# A nanobody against a metagenomic tail protein

The target is a tail protein from metagenomes.

Target sequence: MMDRKQADRIIALLERIADTYPAREDIQFFTPDTDTVPAGTALTVTFTLRRDFEIVITELYCDTRANCSYYWIFGGVKYELNEVAFSHGKRLREGGDWNIILRISNTGTTDVEVGYYLKGWARRKG

Starting nanobody, numbered sequentially rather than by an antibody scheme: QVQLQESGGGLVQAGGSLRLSCAASGRSISDFNIGWFRQAPGKEREFVAAVNGYGGTTYYADSVKGRFTISRDNAKNTVFLQMNSLKPEDTAVYYCAGDIIDGNPYRPSRYYYWGKGTQVTVSS

Co-folded model of the target and the binder:
């Protein structure tokens, strides 16, 4: 027979697992795309988050290209990343920036095609 | 897990009407931004219409505006595409697509979930 203290501990551990990994009913997303960044310009790509959902980003990706640089903005913070996979996901909280922004700058003399994506899951707020 | 399924395709004479349905198994259709895309043989997939999950804003390709109407019926858990004044040029496989991230509704790459498609054939 499990006592109350053991039951409480097991419930707490299950809650941690549920917050870390997607459940079967969670909605997955993967937004691959490609755009041209003209020479000497910058491109801004905006992904808008649903406020009625908790969103966990598991991967952010943007091609590395000569004479191009990029960064991501989410939760009000700038991230300059060469390769991005969040081993436990990045959870975006209420009250933060509802947009995820990718900015790609091309300082070269030729137009460059750049691929990028977001990947993760979402669950409806309780 | 989540599956989108189209229905309502078929053969119809020019000037006629069809109503396509998109249903989501195991989830509320209101969770999704829903887009309709179509692909004729030998052509690239093209945007037809979309409705976002929040606010219900609708979007239409110029080629279908005024003839097609997209709507969401939460009680039936279904998004409908009412297609009126059909033309032979509307002949295509029609796909329902869904995504939770708001973005550019016109791009197929912005949609994670896709149905298998339903054939619409408009005879002259």

Every structure and binding outcome here is a prediction from a modeled interface, not a measurement.

## Across the three binding loops

The binder's Asp99, in CDR3, only grazes target Phe29. Would the p.Asp99Tyr variant be predicted to bind more weakly than the starting design, or more strongly?

Probably neither: the two come out roughly equal, so the starting design remains the current lead. Tyr99 finds no steady partner, which may be why the added ring brings nothing. Elsewhere, binder Ile101 gains contact with target Leu49, while binder Asp31 loses contact with target Ile27.

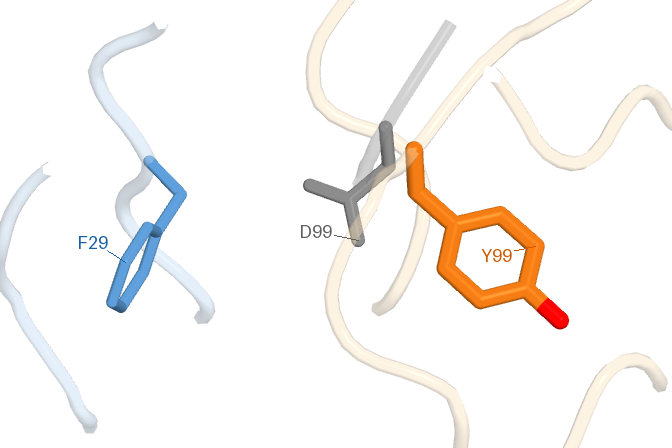
The p.Asp99Tyr replacement beside target Phe29, with the old side chain gray, the new one orange and the target blue. In every panel, a dashed line is a polar contact in that particular model; the text follows the consensus of the predictions, so the two can differ.

In CDR1, binder Arg27 hydrogen-bonds to the target's Glu25 backbone and rests against its Ile27. In CDR3, Ile100 touches target Ile27, Phe29, Phe53 and Ala122, and Tyr112 lies along target Gln28, Phe29 and Phe30. Is predicted binding lost with p.Arg27Gln + p.Ile100Pro + p.Tyr112Trp?

Yes, it declines, and the current lead stays. The variant cannot be placed reliably on the target. Proline may distort CDR3, but any of the three replacements could be responsible.

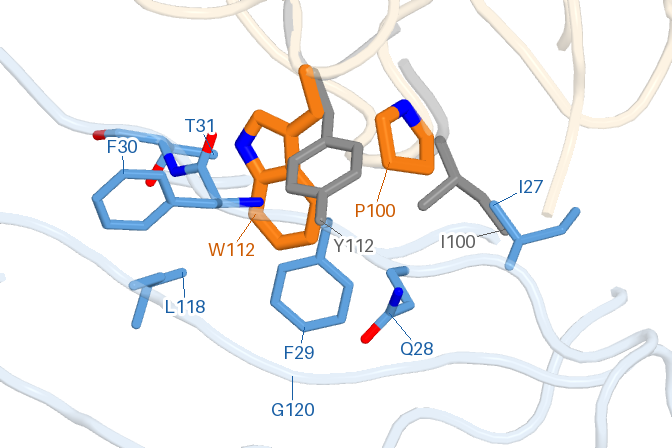
The p.Ile100Pro + p.Tyr112Trp replacements, laid onto the earlier design's pose near target Ile27, Gln28, Phe29 and Phe30.

Suppose p.Tyr54Ser is introduced into CDR2, where the tyrosine just brushes target Arg50. What happens to binding?

It is predicted to improve, and this variant becomes the current lead. Ser54 makes equally marginal contact with target Arg50, so the contacts do not explain the gain.

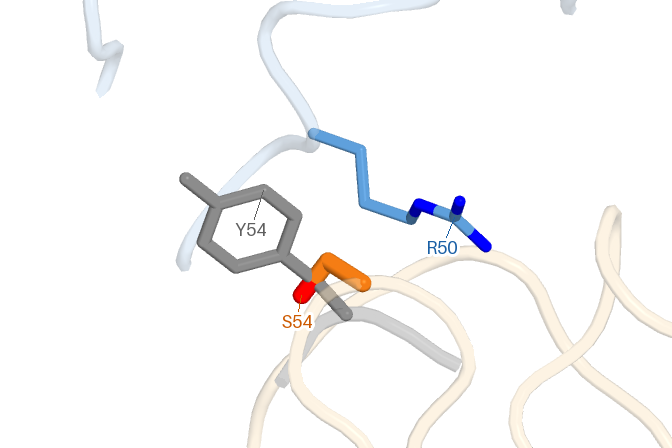
The p.Tyr54Ser replacement next to target Arg50.

## Around the target's Phe53 and Arg50

Binder Ile100 sits in a hydrophobic patch that includes target Ile27, Phe29 and Phe53. Would the p.Ile100Phe variant bind more weakly than the current lead, or more strongly?

More weakly, by the prediction, so isoleucine stays. No dependable bound arrangement emerges. Since both side chains are hydrophobic, the trouble may lie in the ring's size or shape.

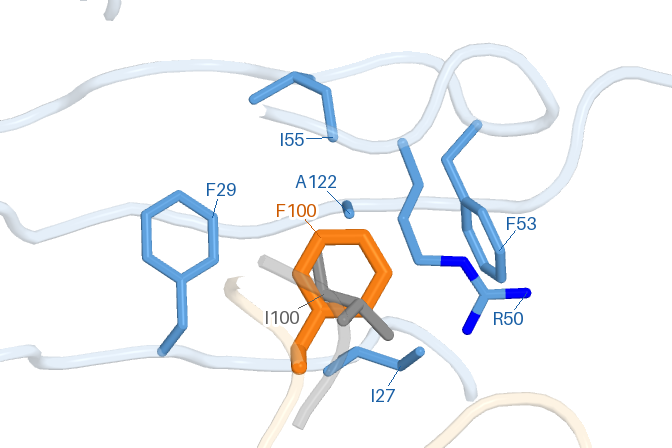
The p.Ile100Phe replacement among target Ile27, Phe29, Arg50, Phe53, Ile55 and Ala122.

In CDR1, Ser30 has only glancing contact with target Arg50 and Arg124. Is binding lost with p.Ser30Phe?

No, predicted binding is preserved, and the current lead is unchanged. Phe30 hydrogen-bonds to target Arg50 through its backbone, and binder Tyr113 gains packing against target Gln28. A backbone bond needs no aromatic ring, so the new side chain probably has little to do.

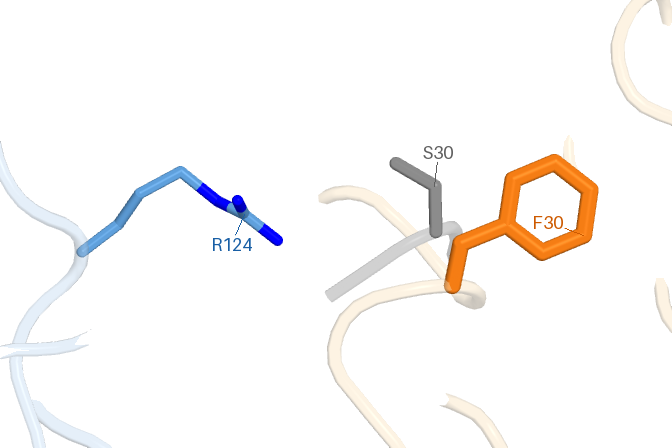
The p.Ser30Phe replacement with target Arg124.

## CDR3 along the target strand from Ile27 to Asp35

Binder Arg110 forms a salt bridge with target Asp33. Suppose p.Arg110Trp is introduced. How does binding respond?

It is expected to improve, and the replacement joins p.Tyr54Ser in the current lead. Trp110 hydrogen-bonds to target Asp33 and lies against target Thr31, Asp33, Val45 and Phe47. The likely advantage is that tryptophan keeps a polar link while covering nonpolar surface on two strands. Elsewhere, binder Ile100 reaches target Arg50, binder Arg107 hydrogen-bonds to target Tyr116, and binder Arg27 comes near the like-charged target Arg124.

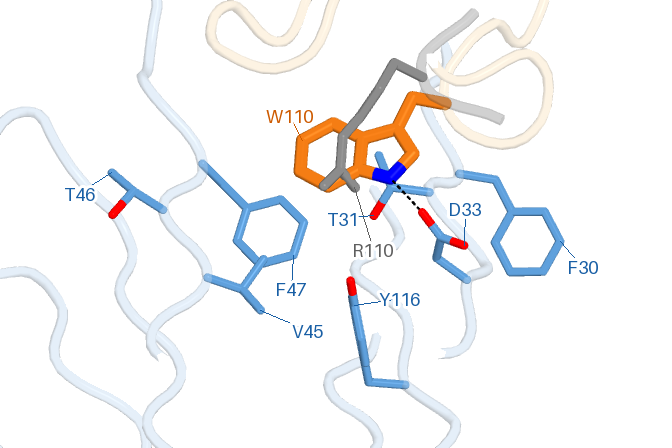
The p.Arg110Trp replacement with target Thr31, Asp33, Val45, Phe47 and their neighbors.

Binder Ile100 now touches target Ile27, Phe29, Arg50 and Phe53. Binder Arg107 forms salt bridges with target Asp33 and Asp35 besides its bond to Tyr116, and binder Ser109 hydrogen-bonds to the target's Pro32 backbone. Would p.Ile100Tyr + p.Arg107Leu + p.Ser109Arg make binding weaker or stronger?

Far weaker, the prediction says, and the variant is dropped. Its position on the target is uncertain. Leucine cannot form salt bridges and tyrosine may crowd the hydrophobic patch, but the three replacements' effects cannot be separated.

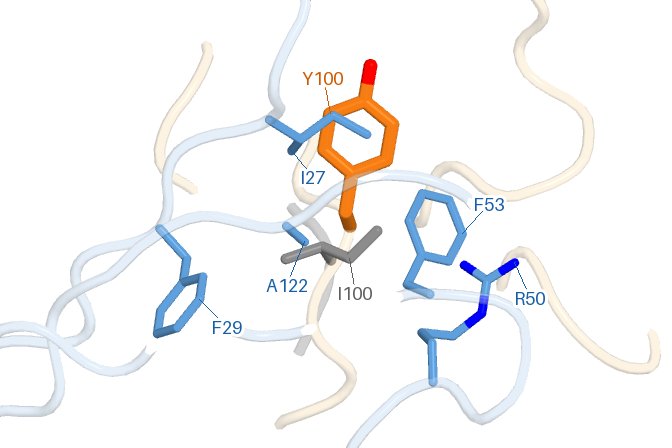
The p.Ile100Tyr replacement, laid onto the earlier design's pose among target Ile27, Phe29, Arg50, Phe53 and Ala122.

Binder Tyr112 covers target Gln28, Phe29 and Phe30 and hydrogen-bonds to that glutamine. Is binding lost with p.Tyr112Glu?

Yes, predicted binding falls sharply, and tyrosine is retained. The modeled complex is too uncertain to show new contacts. A charged carboxylate is plausibly a poor substitute for a broad ring beside two phenylalanines.

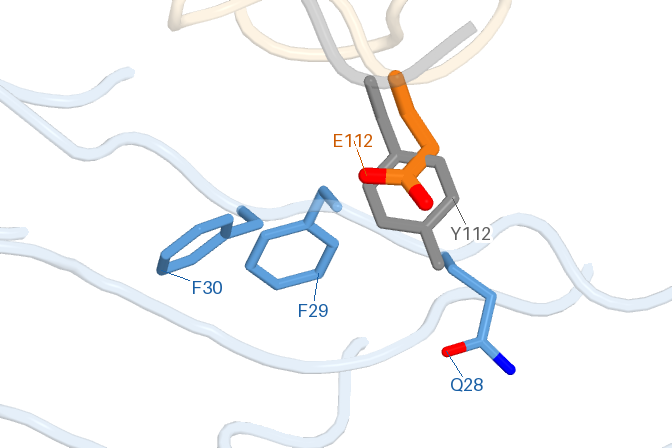
The p.Tyr112Glu replacement against target Gln28, Phe29 and Phe30.

Suppose p.Ile100Phe is introduced into the current lead, which now carries Trp110 and whose Ile100 contacts target Ile27, Phe29, Arg50 and Phe53. What happens to binding?

It is predicted to weaken, so Ile100 stays again. This time the ring can be placed: it keeps all four partners and adds target Ile55 and Ala122. However, binder Arg107 loses its bond to target Tyr116, and binder Trp110 loses its packing against target Asp33. The extra bulk may shift the rest of CDR3, so more contact at one position need not improve the whole interface.

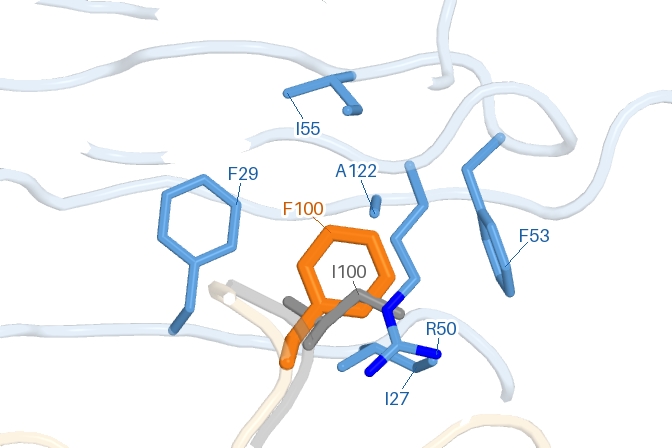
The p.Ile100Phe replacement surrounded by target Ile27, Phe29, Arg50, Phe53, Ile55 and Ala122.

## Backbone bonds and charged contacts

In the binder, Phe32 of CDR1 leans on target Ile27, and Thr57 of CDR2 has no steady partner. Asp102 of CDR3 rests against target Thr48, with a hydrogen bond joining their backbones. Would p.Phe32Tyr + p.Thr57Asn + p.Asp102Thr bind more weakly than the current lead, or more strongly?

Much more weakly, as computed, and the variant is set aside. All three positions keep their contact patterns. Binder Arg107 loses its bond to target Tyr116, while binder Arg27 leaves target Arg124 and packs against target Glu25. Binder Ser30 and Tyr113 gain contacts with target Arg50 and Ile27, respectively. These shifts do not explain so large a decline.

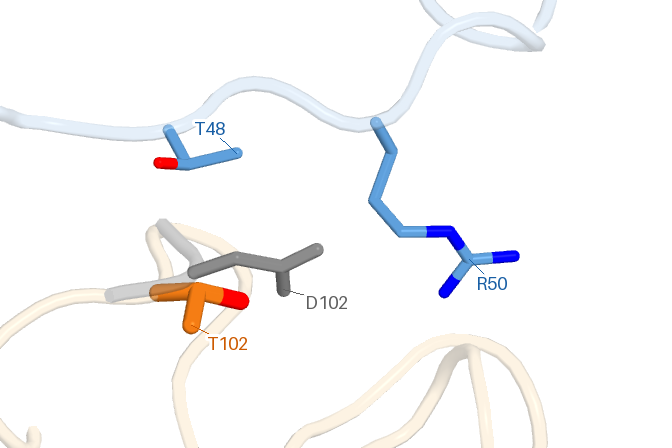
The p.Asp102Thr replacement beside target Thr48 and Arg50.

Binder Ser109 and Tyr113 hydrogen-bond to the target backbone at Pro32 and Gln28, respectively, and binder Trp110 covers target Thr31, Asp33, Val45 and Phe47. Is binding lost with p.Ser109Met + p.Trp110Leu + p.Tyr113Ile?

Yes, a large loss is predicted, and the current lead stands. No reliable placement is found. All three replacements remove a side-chain hydrogen-bond donor, which may matter, though none can be blamed individually.

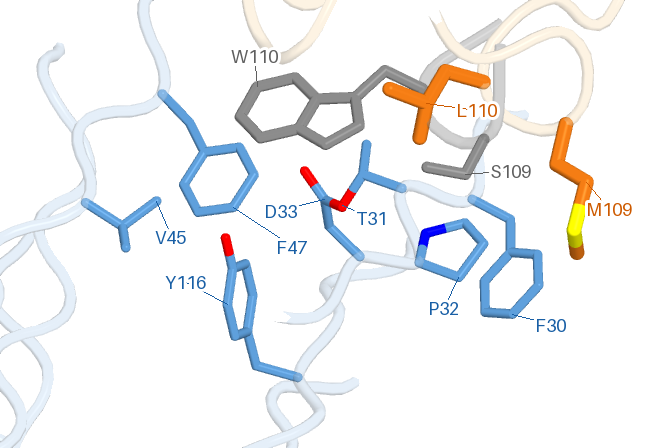
The p.Ser109Met + p.Trp110Leu replacements near target Thr31, Pro32, Asp33, Val45 and Phe47.

In CDR1, Asp31 forms a salt bridge with target Arg124, makes a backbone hydrogen bond to target Arg50, and touches target Ile27 and Phe53. Gly53 of CDR2 skims target Arg50, and binder Ser109 bonds to the target's Pro32 backbone. Suppose p.Asp31His + p.Gly53Asp + p.Ser109Arg is introduced. What becomes of binding?

It is expected to weaken greatly, and nothing is carried forward. The bound geometry is unresolved, so loss of the salt bridge is only one possible cause. Both variants containing p.Ser109Arg fare badly, but neither tests it alone.

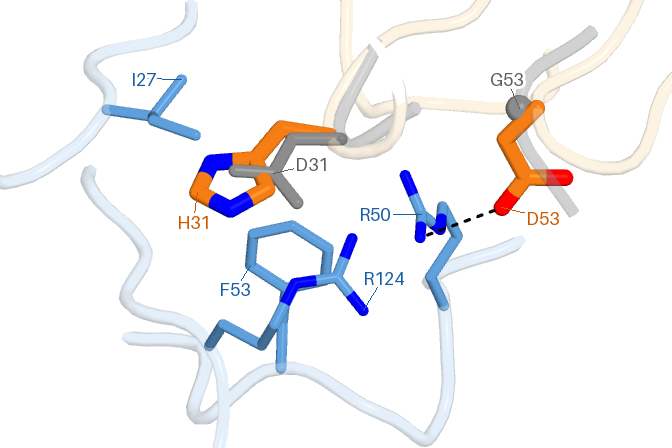
The p.Asp31His + p.Gly53Asp replacements with target Ile27, Arg50, Phe53 and Arg124.

Binder Phe32 touches target Ile27, binder Asp102 pairs backbones with target Thr48, and Asn104 of CDR3 has no lasting target contact. Would p.Phe32Tyr + p.Asp102Thr + p.Asn104Arg make binding weaker or stronger?

Stronger, by the prediction, and all three replacements enter the current lead. Arg104 forms salt bridges with target Asp33 and Asp35 and takes over the bond to target Tyr116 from binder Arg107. Tyr32 keeps its contact, Thr102 keeps the backbone bond without the packing, and binder Ser30 gains a backbone bond to target Arg50.

The same replacements at 32 and 102 fare far worse alongside p.Thr57Asn. That suggests a benefit from adding a positive charge at the target's acidic pair, although p.Asn104Arg is never tested alone.

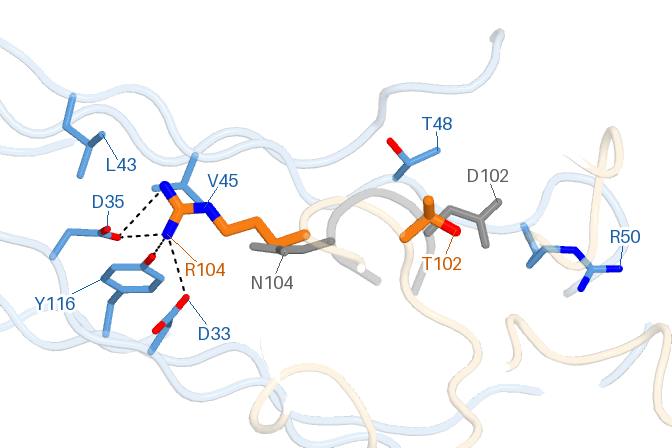
The p.Asp102Thr + p.Asn104Arg replacements with target Asp33, Asp35, Thr48 and Tyr116.

## Around the target's Phe29

Binder Ile101 nestles against target Phe29 and Phe47. Is binding lost with p.Ile101Val?

No, modeled binding holds about level, and the current lead keeps isoleucine. Val101 retains both partners and adds target Leu49, while binder Arg27 trades its closeness to target Arg124 for packing against target Glu25. The site apparently accepts either branched hydrophobic side chain.

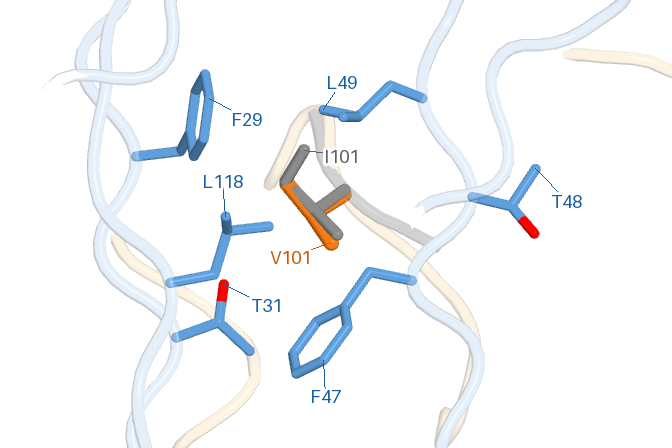
The p.Ile101Val replacement near target Phe29, Phe47 and Leu49.

Suppose p.Ile100Asp is introduced where the binder's isoleucine meets target Ile27, Phe29 and Phe53. What happens to binding?

It is predicted to drop steeply, and the replacement is not kept. There is no trustworthy bound structure, but burying a charge among nonpolar side chains is probably costly. Together with the phenylalanine variants, this suggests that both hydrophobicity and shape matter here.

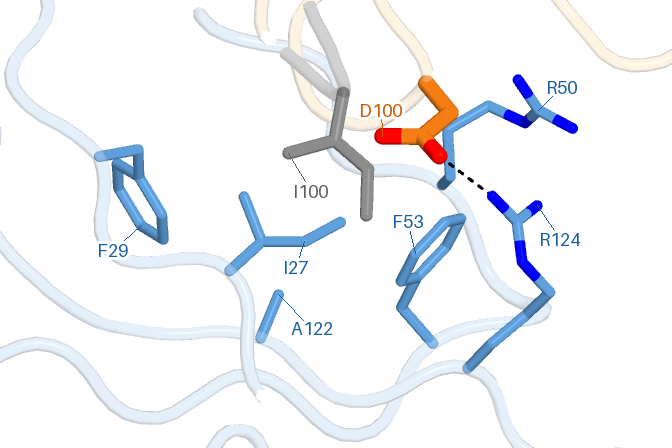
The p.Ile100Asp replacement among target Ile27, Phe29, Phe53 and nearby residues.

In the current lead, binder Tyr112 still hydrogen-bonds to target Gln28 and lies across target Gln28, Phe29 and Phe30. Would p.Tyr112Glu give weaker or stronger binding in this setting?

Weaker, as modeled, so the current lead stays. Glu112 touches target Phe29 and hydrogen-bonds to the target's Phe30 backbone, but no longer engages its Gln28. Binder Ile100 and Ser109 also lose packing against target Phe53 and Pro32, respectively. The new bond seemingly cannot make up for the ring's broad coverage.

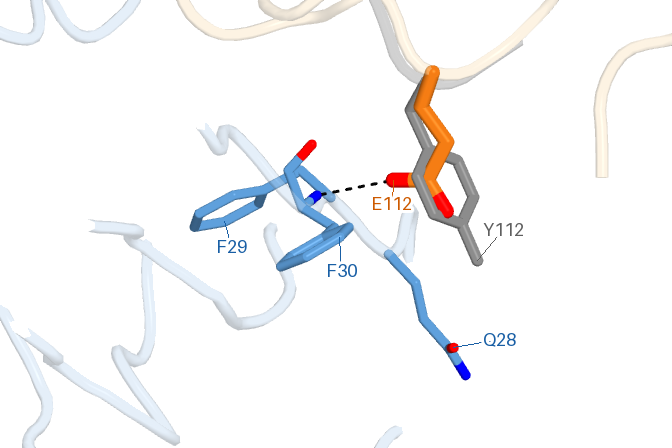
The p.Tyr112Glu replacement alongside target Gln28, Phe29 and Phe30.

## The whole interface

The best design carries p.Phe32Tyr + p.Tyr54Ser + p.Asp102Thr + p.Asn104Arg + p.Arg110Trp. It is predicted to bind far better than the starting nanobody, with moderate confidence in the modeled interface.

Final sequence: QVQLQESGGGLVQAGGSLRLSCAASGRSISDYNIGWFRQAPGKEREFVAAVNGSGGTTYYADSVKGRFTISRDNAKNTVFLQMNSLKPEDTAVYYCAGDIITGRPYRPSWYYYWGKGTQVTVSS

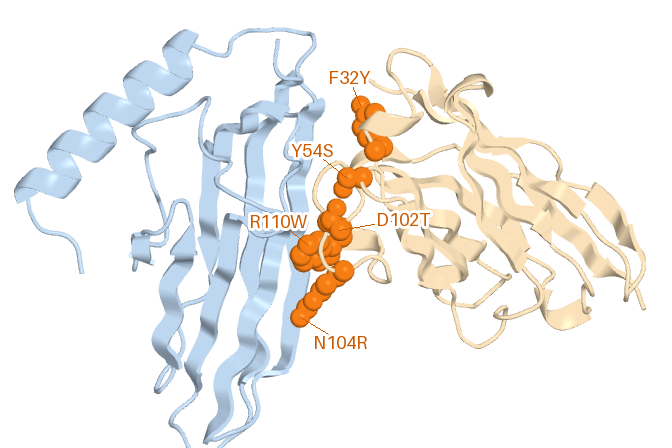
The final complex, with the target pale blue, the binder pale orange and the side chains that differ from the start as orange spheres.

The predictions favor an interface carried mainly by CDR3. At binder position 100 they favor isoleucine, facing target Ile27, Phe29 and Phe53, and at 101 either isoleucine or valine. They also favor aromatic side chains that can hydrogen-bond: Trp110 over target Thr31, Asp33, Val45 and Phe47, and Tyr112 along target Gln28 to Phe30.

Around this core, the favored design matches charges, setting binder Arg104 and Arg107 against target Asp33 and Asp35, and binder Asp31 against target Arg124. It also keeps hydrogen bonds from binder positions 102, 109 and 113 to the target backbone. Support for these features comes only from modeled contacts and combined replacements. Serine is preferred to tyrosine at binder position 54, for no evident reason.

The predictions argue against phenylalanine or aspartate at binder position 100, glutamate at 112, and replacing several established polar contacts at once. Aromatic rings at the marginal binder positions 30 and 99 bring no clear predicted gain.